A tyrosine with two arginines nearby marks a site built largely of strands on bacterial large ribosomal subunit protein uL24, the target here. The binder is a nanobody, numbered sequentially rather than by an antibody scheme. Every structure and binding outcome below is computed, not measured.

Target sequence: MSNFEKNAKHPVLGSKIRKGDKVYVITGKDKGKTGSVLRVYGKTGRVLIQGINLVKKHVKPGKVSKEGGIINVEKSIAISNVMLFNDKLDRPVRLGFKLVDAKKYRLIRKNGEVLEK

Starting binder: EVQLVESGGGVVQPGRSLRLSCAASGFTLDDYVMHWVRQAPGKGLEWIGNIGGDGGTTYNPSLKSLVTISRDDSTNTLYLQMNSLRAEDTAIYYCARDDVPDDDDDDDGYRFSWGKGTLVTVSS

Folding the sequences together gives this model.
């Protein structure tokens, strides 16, 4: 039986989206869609999400194609426009933090469930 | 060293199916978004779709019903399944690794690491 599970504390407010999280888009043109986080841009508060905010990018003529072309790629959106999507609850959730033995763990605010990652 | 080697191309009759492979080395496929792109003779590049680290796929809407992207993490191999092939599907098919930029800016030509391509010819 883990002390981690028995002695959990709730001292820290603030949810953070991380690379690999499944997220739900709460506003904008992609509202209601989900996708996995590809990159978090902490300095600008933005997030790149697979399948979200697809834009056309011009690939210059050169190495692959003498004519170049256009491919679709994800462009970042504001991290404030997403929430973590929890597969077990099948819904977006708000996150908080919990300190256990001086390590910060994310938790689901509504039910207190601690996310190991 | 990053290497991407496409295979499985060749001459195929219209209406048939074909599965292309992209063997990846120097990195793990599930750490990156991977793309399939094709180029028909005399045309520009056409994006087919991508697959993310969690296996989620996104497709070019005009091709969505005809193609499936998958991957086998145990062999580090990316696949493109193509069904009901038509003459207009004749092209060189490339896999590409999306080298998502460190900064939140678009990258003109250095965002992708490309394979050598495999030729598919759909002909009677």

Each mutant is made from the best design so far, called the incumbent, and compared with it. Replacements are always in the binder.

## Mutant 1

Problem: P101 in CDR3 hydrogen-bonds through its backbone to target R39 and Y41. What does P101->Y do to predicted binding?

Solution: It weakens it, so the starting design stays. The mutant cannot be placed reliably on the target, leaving its contacts unknown. Proline's rigid ring may help hold this backbone in position.

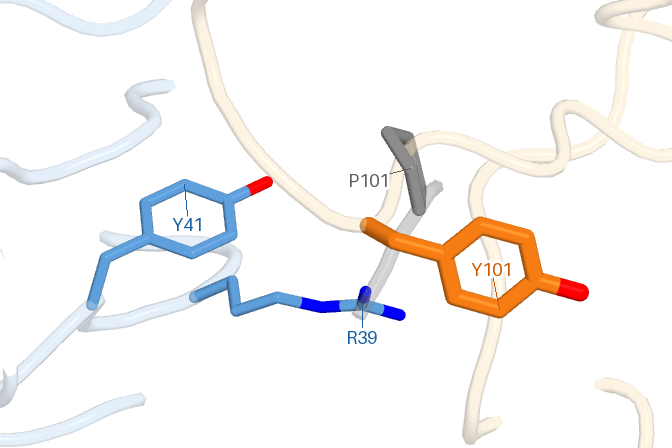
P101->Y beside target R39 and Y41, with the old side chain gray, the new one orange and target residues blue. Throughout, dashed lines are the polar contacts of just the one model drawn; only those that persist from model to model count as bonds in the text.

## Mutant 2

Problem: D104 in CDR3 lies against target Y41, forms a salt bridge with R46 and hydrogen-bonds to S76. What does D104->P do to modelled affinity?

Solution: It raises it, and this mutant becomes the incumbent. Proline gives up both polar bonds and rests against target Y41, T44 and R46. A close-fitting ring and a stiffer loop plausibly outweigh that loss.

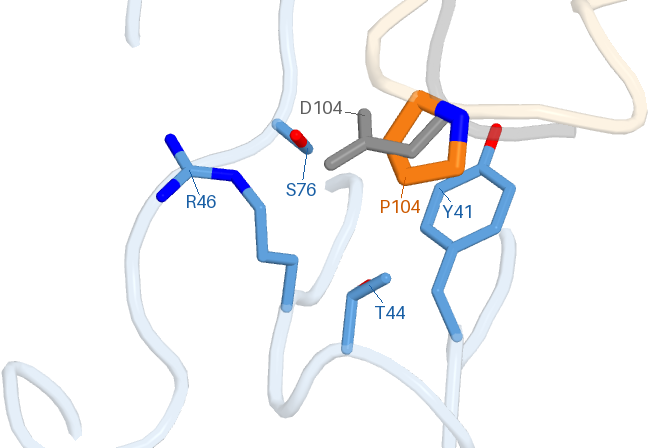
D104->P with target Y41, T44, R46 and S76.

## Mutant 3

Problem: D102 in CDR3 forms a salt bridge with target R39. Report the expected binding of D102->E relative to the incumbent.

Solution: Likely impaired, so D102 stays. Glutamate only grazes target R39 and Y41. Its charge is the same, which suggests that its extra length misplaces the carboxylate in this version of the binder.

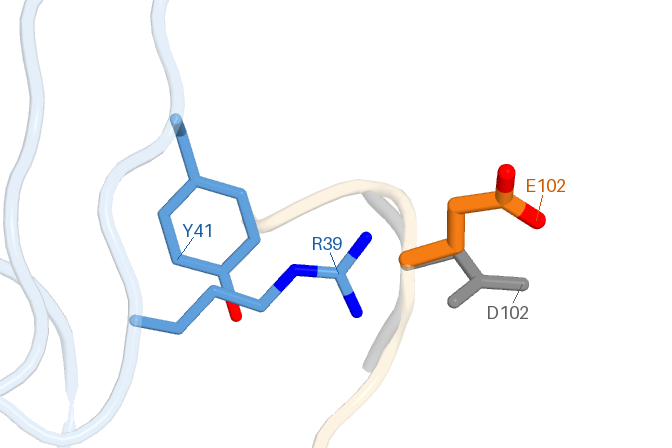
D102->E with target R39 and Y41.

## Mutant 4

Problem: T58 in CDR2 hydrogen-bonds to target Q50 and touches G51. True or false: T58->N changes predicted binding very little.

Solution: True, and the incumbent stands. Asparagine leans on target L54 instead, perhaps making up for the lost contacts.

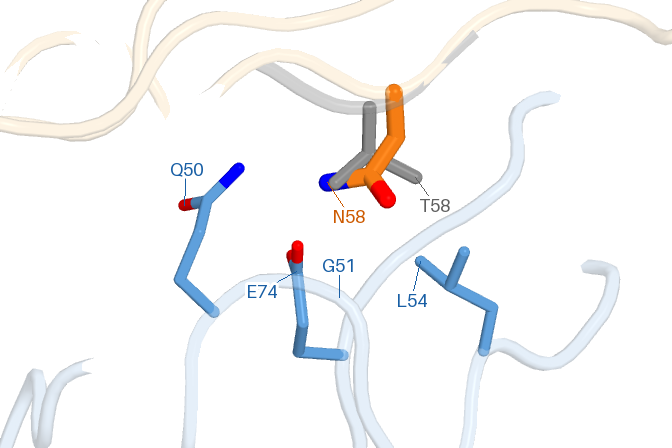
T58->N with target Q50, G51, L54 and E74.

## Mutant 5

Problem: D54 in CDR2 hydrogen-bonds to target S36, and V100 in CDR3 touches target L48. Judge D54->G with V100->F: does computed binding drop?

Solution: No, it climbs, and both replacements carry forward. G54 hardly reaches target S36, while F100 spreads over target L38, R39 and L48. Binder Y110 now meets target K57, and binder Q39 takes over from G44 in hydrogen-bonding to target E67. Broader nonpolar contact or glycine's flexibility could help, but neither replacement can be credited alone.

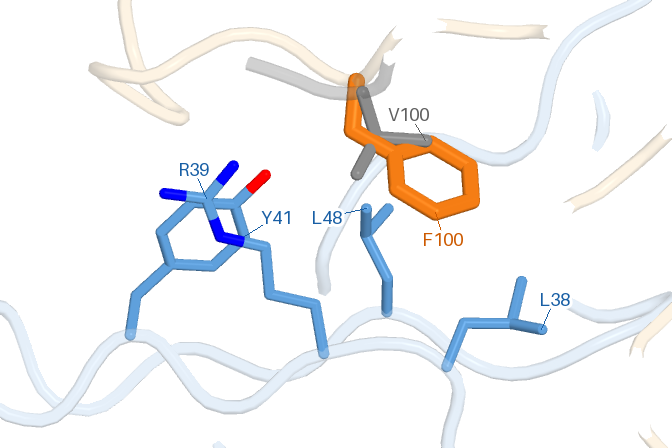
V100->F with target L38, R39, Y41 and L48.

## Mutant 6

Problem: I51 in CDR2 only brushes target Q50. Describe the predicted binding consequence of I51->L.

Solution: None. I51 stays. Leucine makes no lasting target contact, and the hydrogen bond to target E67 passes from binder Q39 back to G44. A conservative replacement so peripheral probably has little to alter.

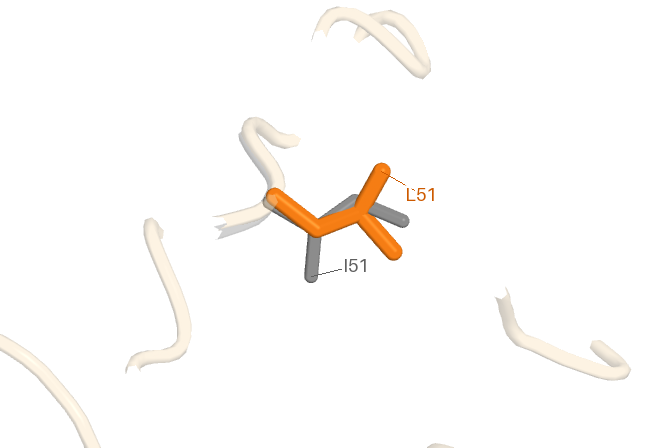
I51->L, with no target residue near enough to draw.

## Mutant 7

Problem: G54 grazes target S36, while P104 sits against target Y41, T44 and R46. What do G54->E and P104->D together do to modelled binding?

Solution: They weaken it, and neither is kept. E54 meets target G20 and S36, but D104 finds no stable partner, and binder D107 loses a salt bridge with target K57. Given mutant 2, removing the proline is the likelier cause, though E54 may contribute.

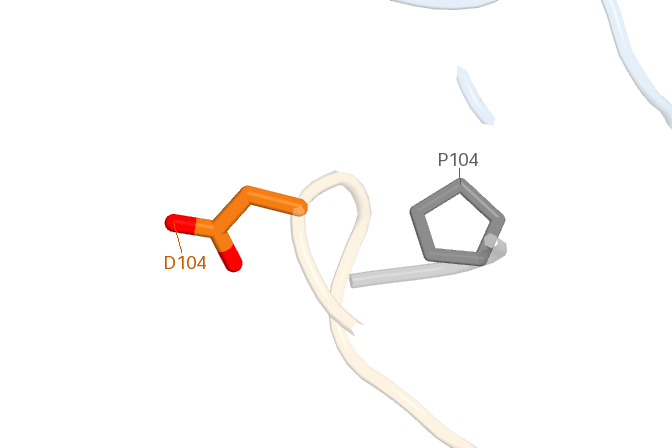
P104->D, with the old binder laid onto the new pose and no target residue near enough to draw.

## Mutant 8

Problem: D102 pairs with target R39, and P104 contacts target Y41, T44 and R46. What do D102->Y and P104->Q do to predicted affinity?

Solution: They lower it, so the incumbent stands. Q104 retains only target Y41, which Y102 merely skims. The salt bridge disappears, as do hydrogen bonds from binder P101 to target R39 and from binder Q39 to target E67. The loop seems to lose its hold on both arginines, and either replacement could be responsible for the decline.

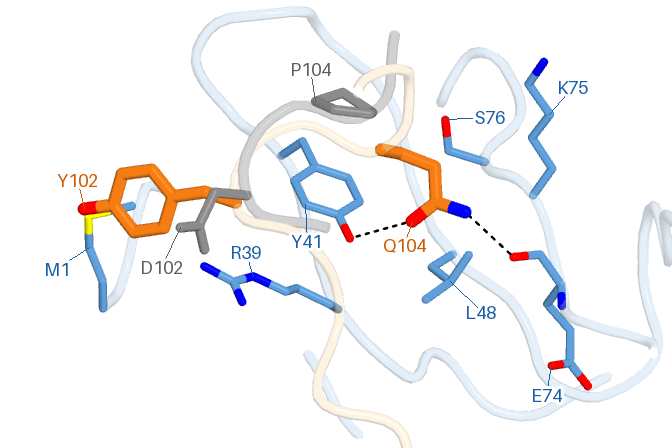
D102->Y and P104->Q, with target residues including R39, Y41, L48 and S76.

## Mutant 9

Problem: G53 in CDR2 lightly touches target L38, and the P101 backbone bonds to target R39 and Y41. Report the expected binding of G53->Y with P101->L relative to the incumbent.

Solution: Likely impaired, and both are set aside. Y53 reaches target K19 and G20, but L101 scarcely meets target R39 and Y41. Binder Q39, T58 and F100 lose contact with target E67, L54 and L38, respectively. As in mutant 1, losing proline may unsettle CDR3, although bulky Y53 could also shift the binder.

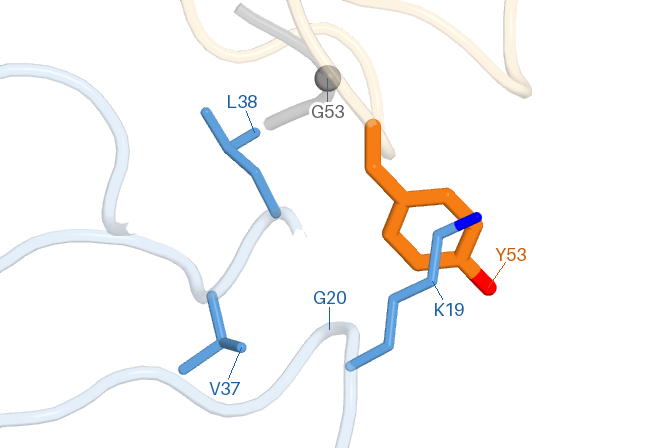
G53->Y with target K19, G20, V37 and L38.

## Mutant 10

Problem: D98 in CDR3 sits close to target E74, another acidic residue. True or false: D98->V changes computed binding very little.

Solution: False; it improves, giving a new incumbent. Valine only brushes target V73, while binder F100 gains contact with target E74. Since valine touches so little, the benefit probably comes from removing repulsion between two negative charges.

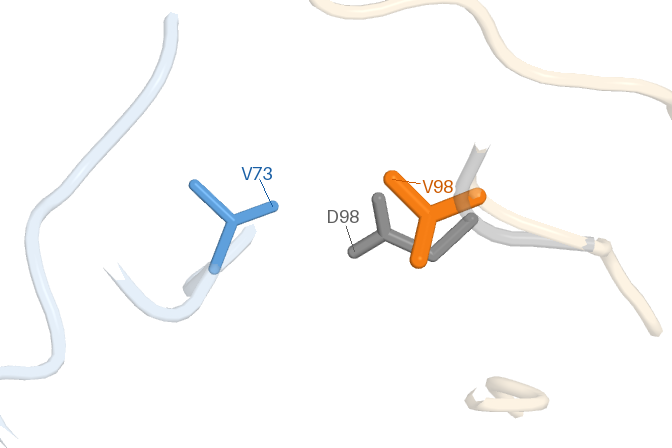
D98->V with target V73.

## Mutant 11

Problem: F100 now covers target L38, L48 and E74. Judge F100->P: does predicted binding drop?

Solution: No, it holds steady, and F100 stays. Proline contacts only target L48, as valine does in the starting design. The aromatic ring's wider reach thus appears dispensable, or proline's rigidity compensates for it.

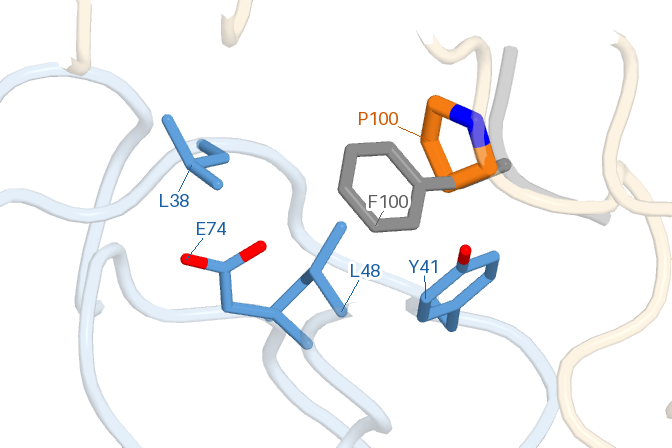
F100->P with target L38, Y41, L48 and E74.

## Mutant 12

Problem: T57 in CDR2 makes glancing contact with target Q50. Describe the modelled binding consequence of T57->N.

Solution: None. The incumbent stands. Asparagine touches target Q50 just as faintly, suggesting that neither polar side chain contributes much.

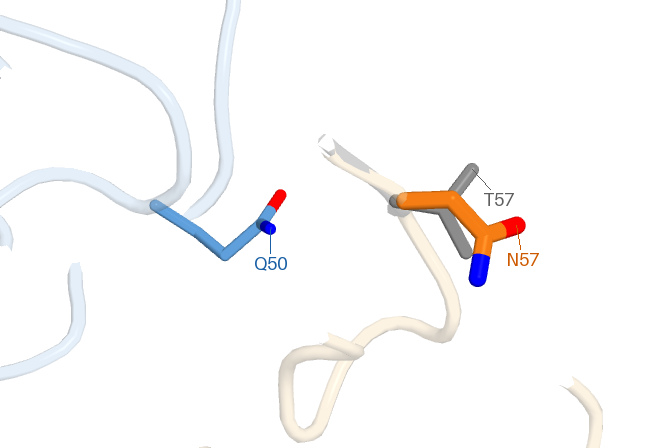
T57->N with target Q50.

## Mutant 13

Problem: G54 grazes target S36, while Y110 in CDR3 lies against target K57 and V73 and hydrogen-bonds to the backbone of E74. What do G54->R and Y110->W do to predicted binding?

Solution: Nothing notable, so neither is kept. R54 touches target S36 and G20, bonding to the latter's backbone. W110 preserves tyrosine's contacts and adds target K75. The contacts do not explain why these additions bring no gain.

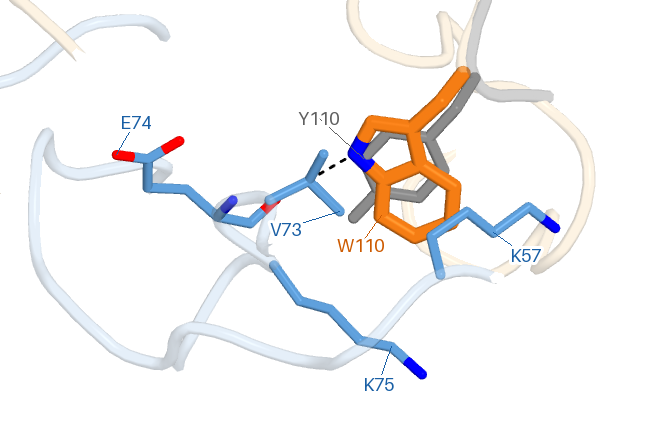
Y110->W with target K57, V73, E74 and K75.

## Mutant 14

Problem: D102 still pairs with target R39, but the incumbent has acquired G54, V98 and F100 since mutant 3. What does D102->E now do to computed affinity?

Solution: Nothing meaningful, and D102 stays. This time glutamate keeps the salt bridge with target R39. Together, the two mutants suggest that the bridge matters, and that the surrounding binder residues decide whether the longer side chain can form it.

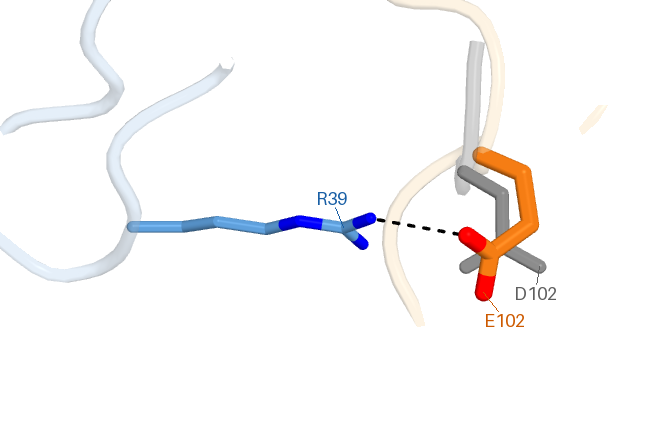
D102->E with target R39.

## Mutant 15

Problem: T57 remains at the fringe of target Q50. Report the expected binding of T57->V relative to the incumbent.

Solution: Likely comparable, so T57 stays. Valine has a methyl in place of the hydroxyl and still only skims target Q50. As with asparagine, the position seems too peripheral for the change to matter.

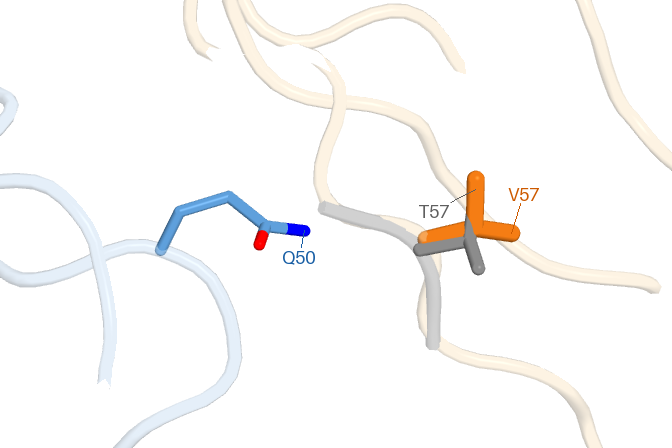
T57->V with target Q50.

## What the target wants

The best design overall is mutant 10, which carries D54->G, D98->V, V100->F and D104->P. It is predicted to bind far better than the start, with moderate confidence in the modelled interface.

Final binder: EVQLVESGGGVVQPGRSLRLSCAASGFTLDDYVMHWVRQAPGKGLEWIGNIGGGGGTTYNPSLKSLVTISRDDSTNTLYLQMNSLRAEDTAIYYCARVDFPDDPDDDDGYRFSWGKGTLVTVSS

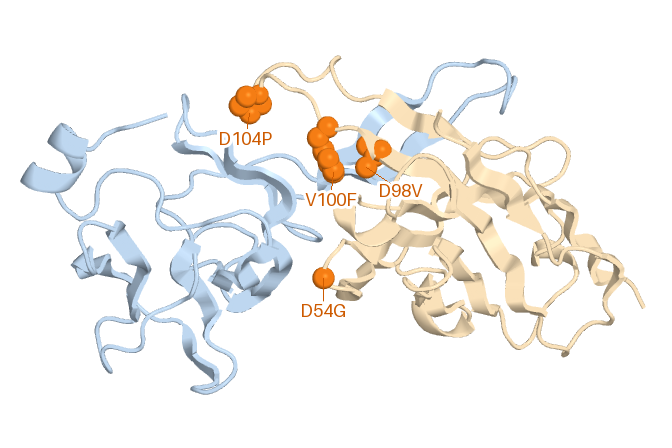
The final complex, with the target pale blue, the binder pale orange and side chains that differ from the start as orange spheres.

Part of the modelled interface goes untested by these replacements. Framework residues V37, L45, W47, Y94 and W114, with F112 in CDR3, cover a nonpolar target surface that includes V59, V64, I71 and V73. Binder N50 hydrogen-bonds to target Q50 and E74.

In CDR3, the predictions favor prolines at 101 and 104 beside target Y41, and an acid at 102 that reaches target R39, most reliably aspartate. They favor an uncharged residue such as valine at 98, and accept either phenylalanine or proline at 100 against target L48. Both aromatics tried at 110 cover target K57 and V73, while CDR2 positions 51, 57 and 58 tolerate modest changes. The predictions argue against giving up either proline, breaking the salt bridge to target R39, or placing a negative charge beside target E74.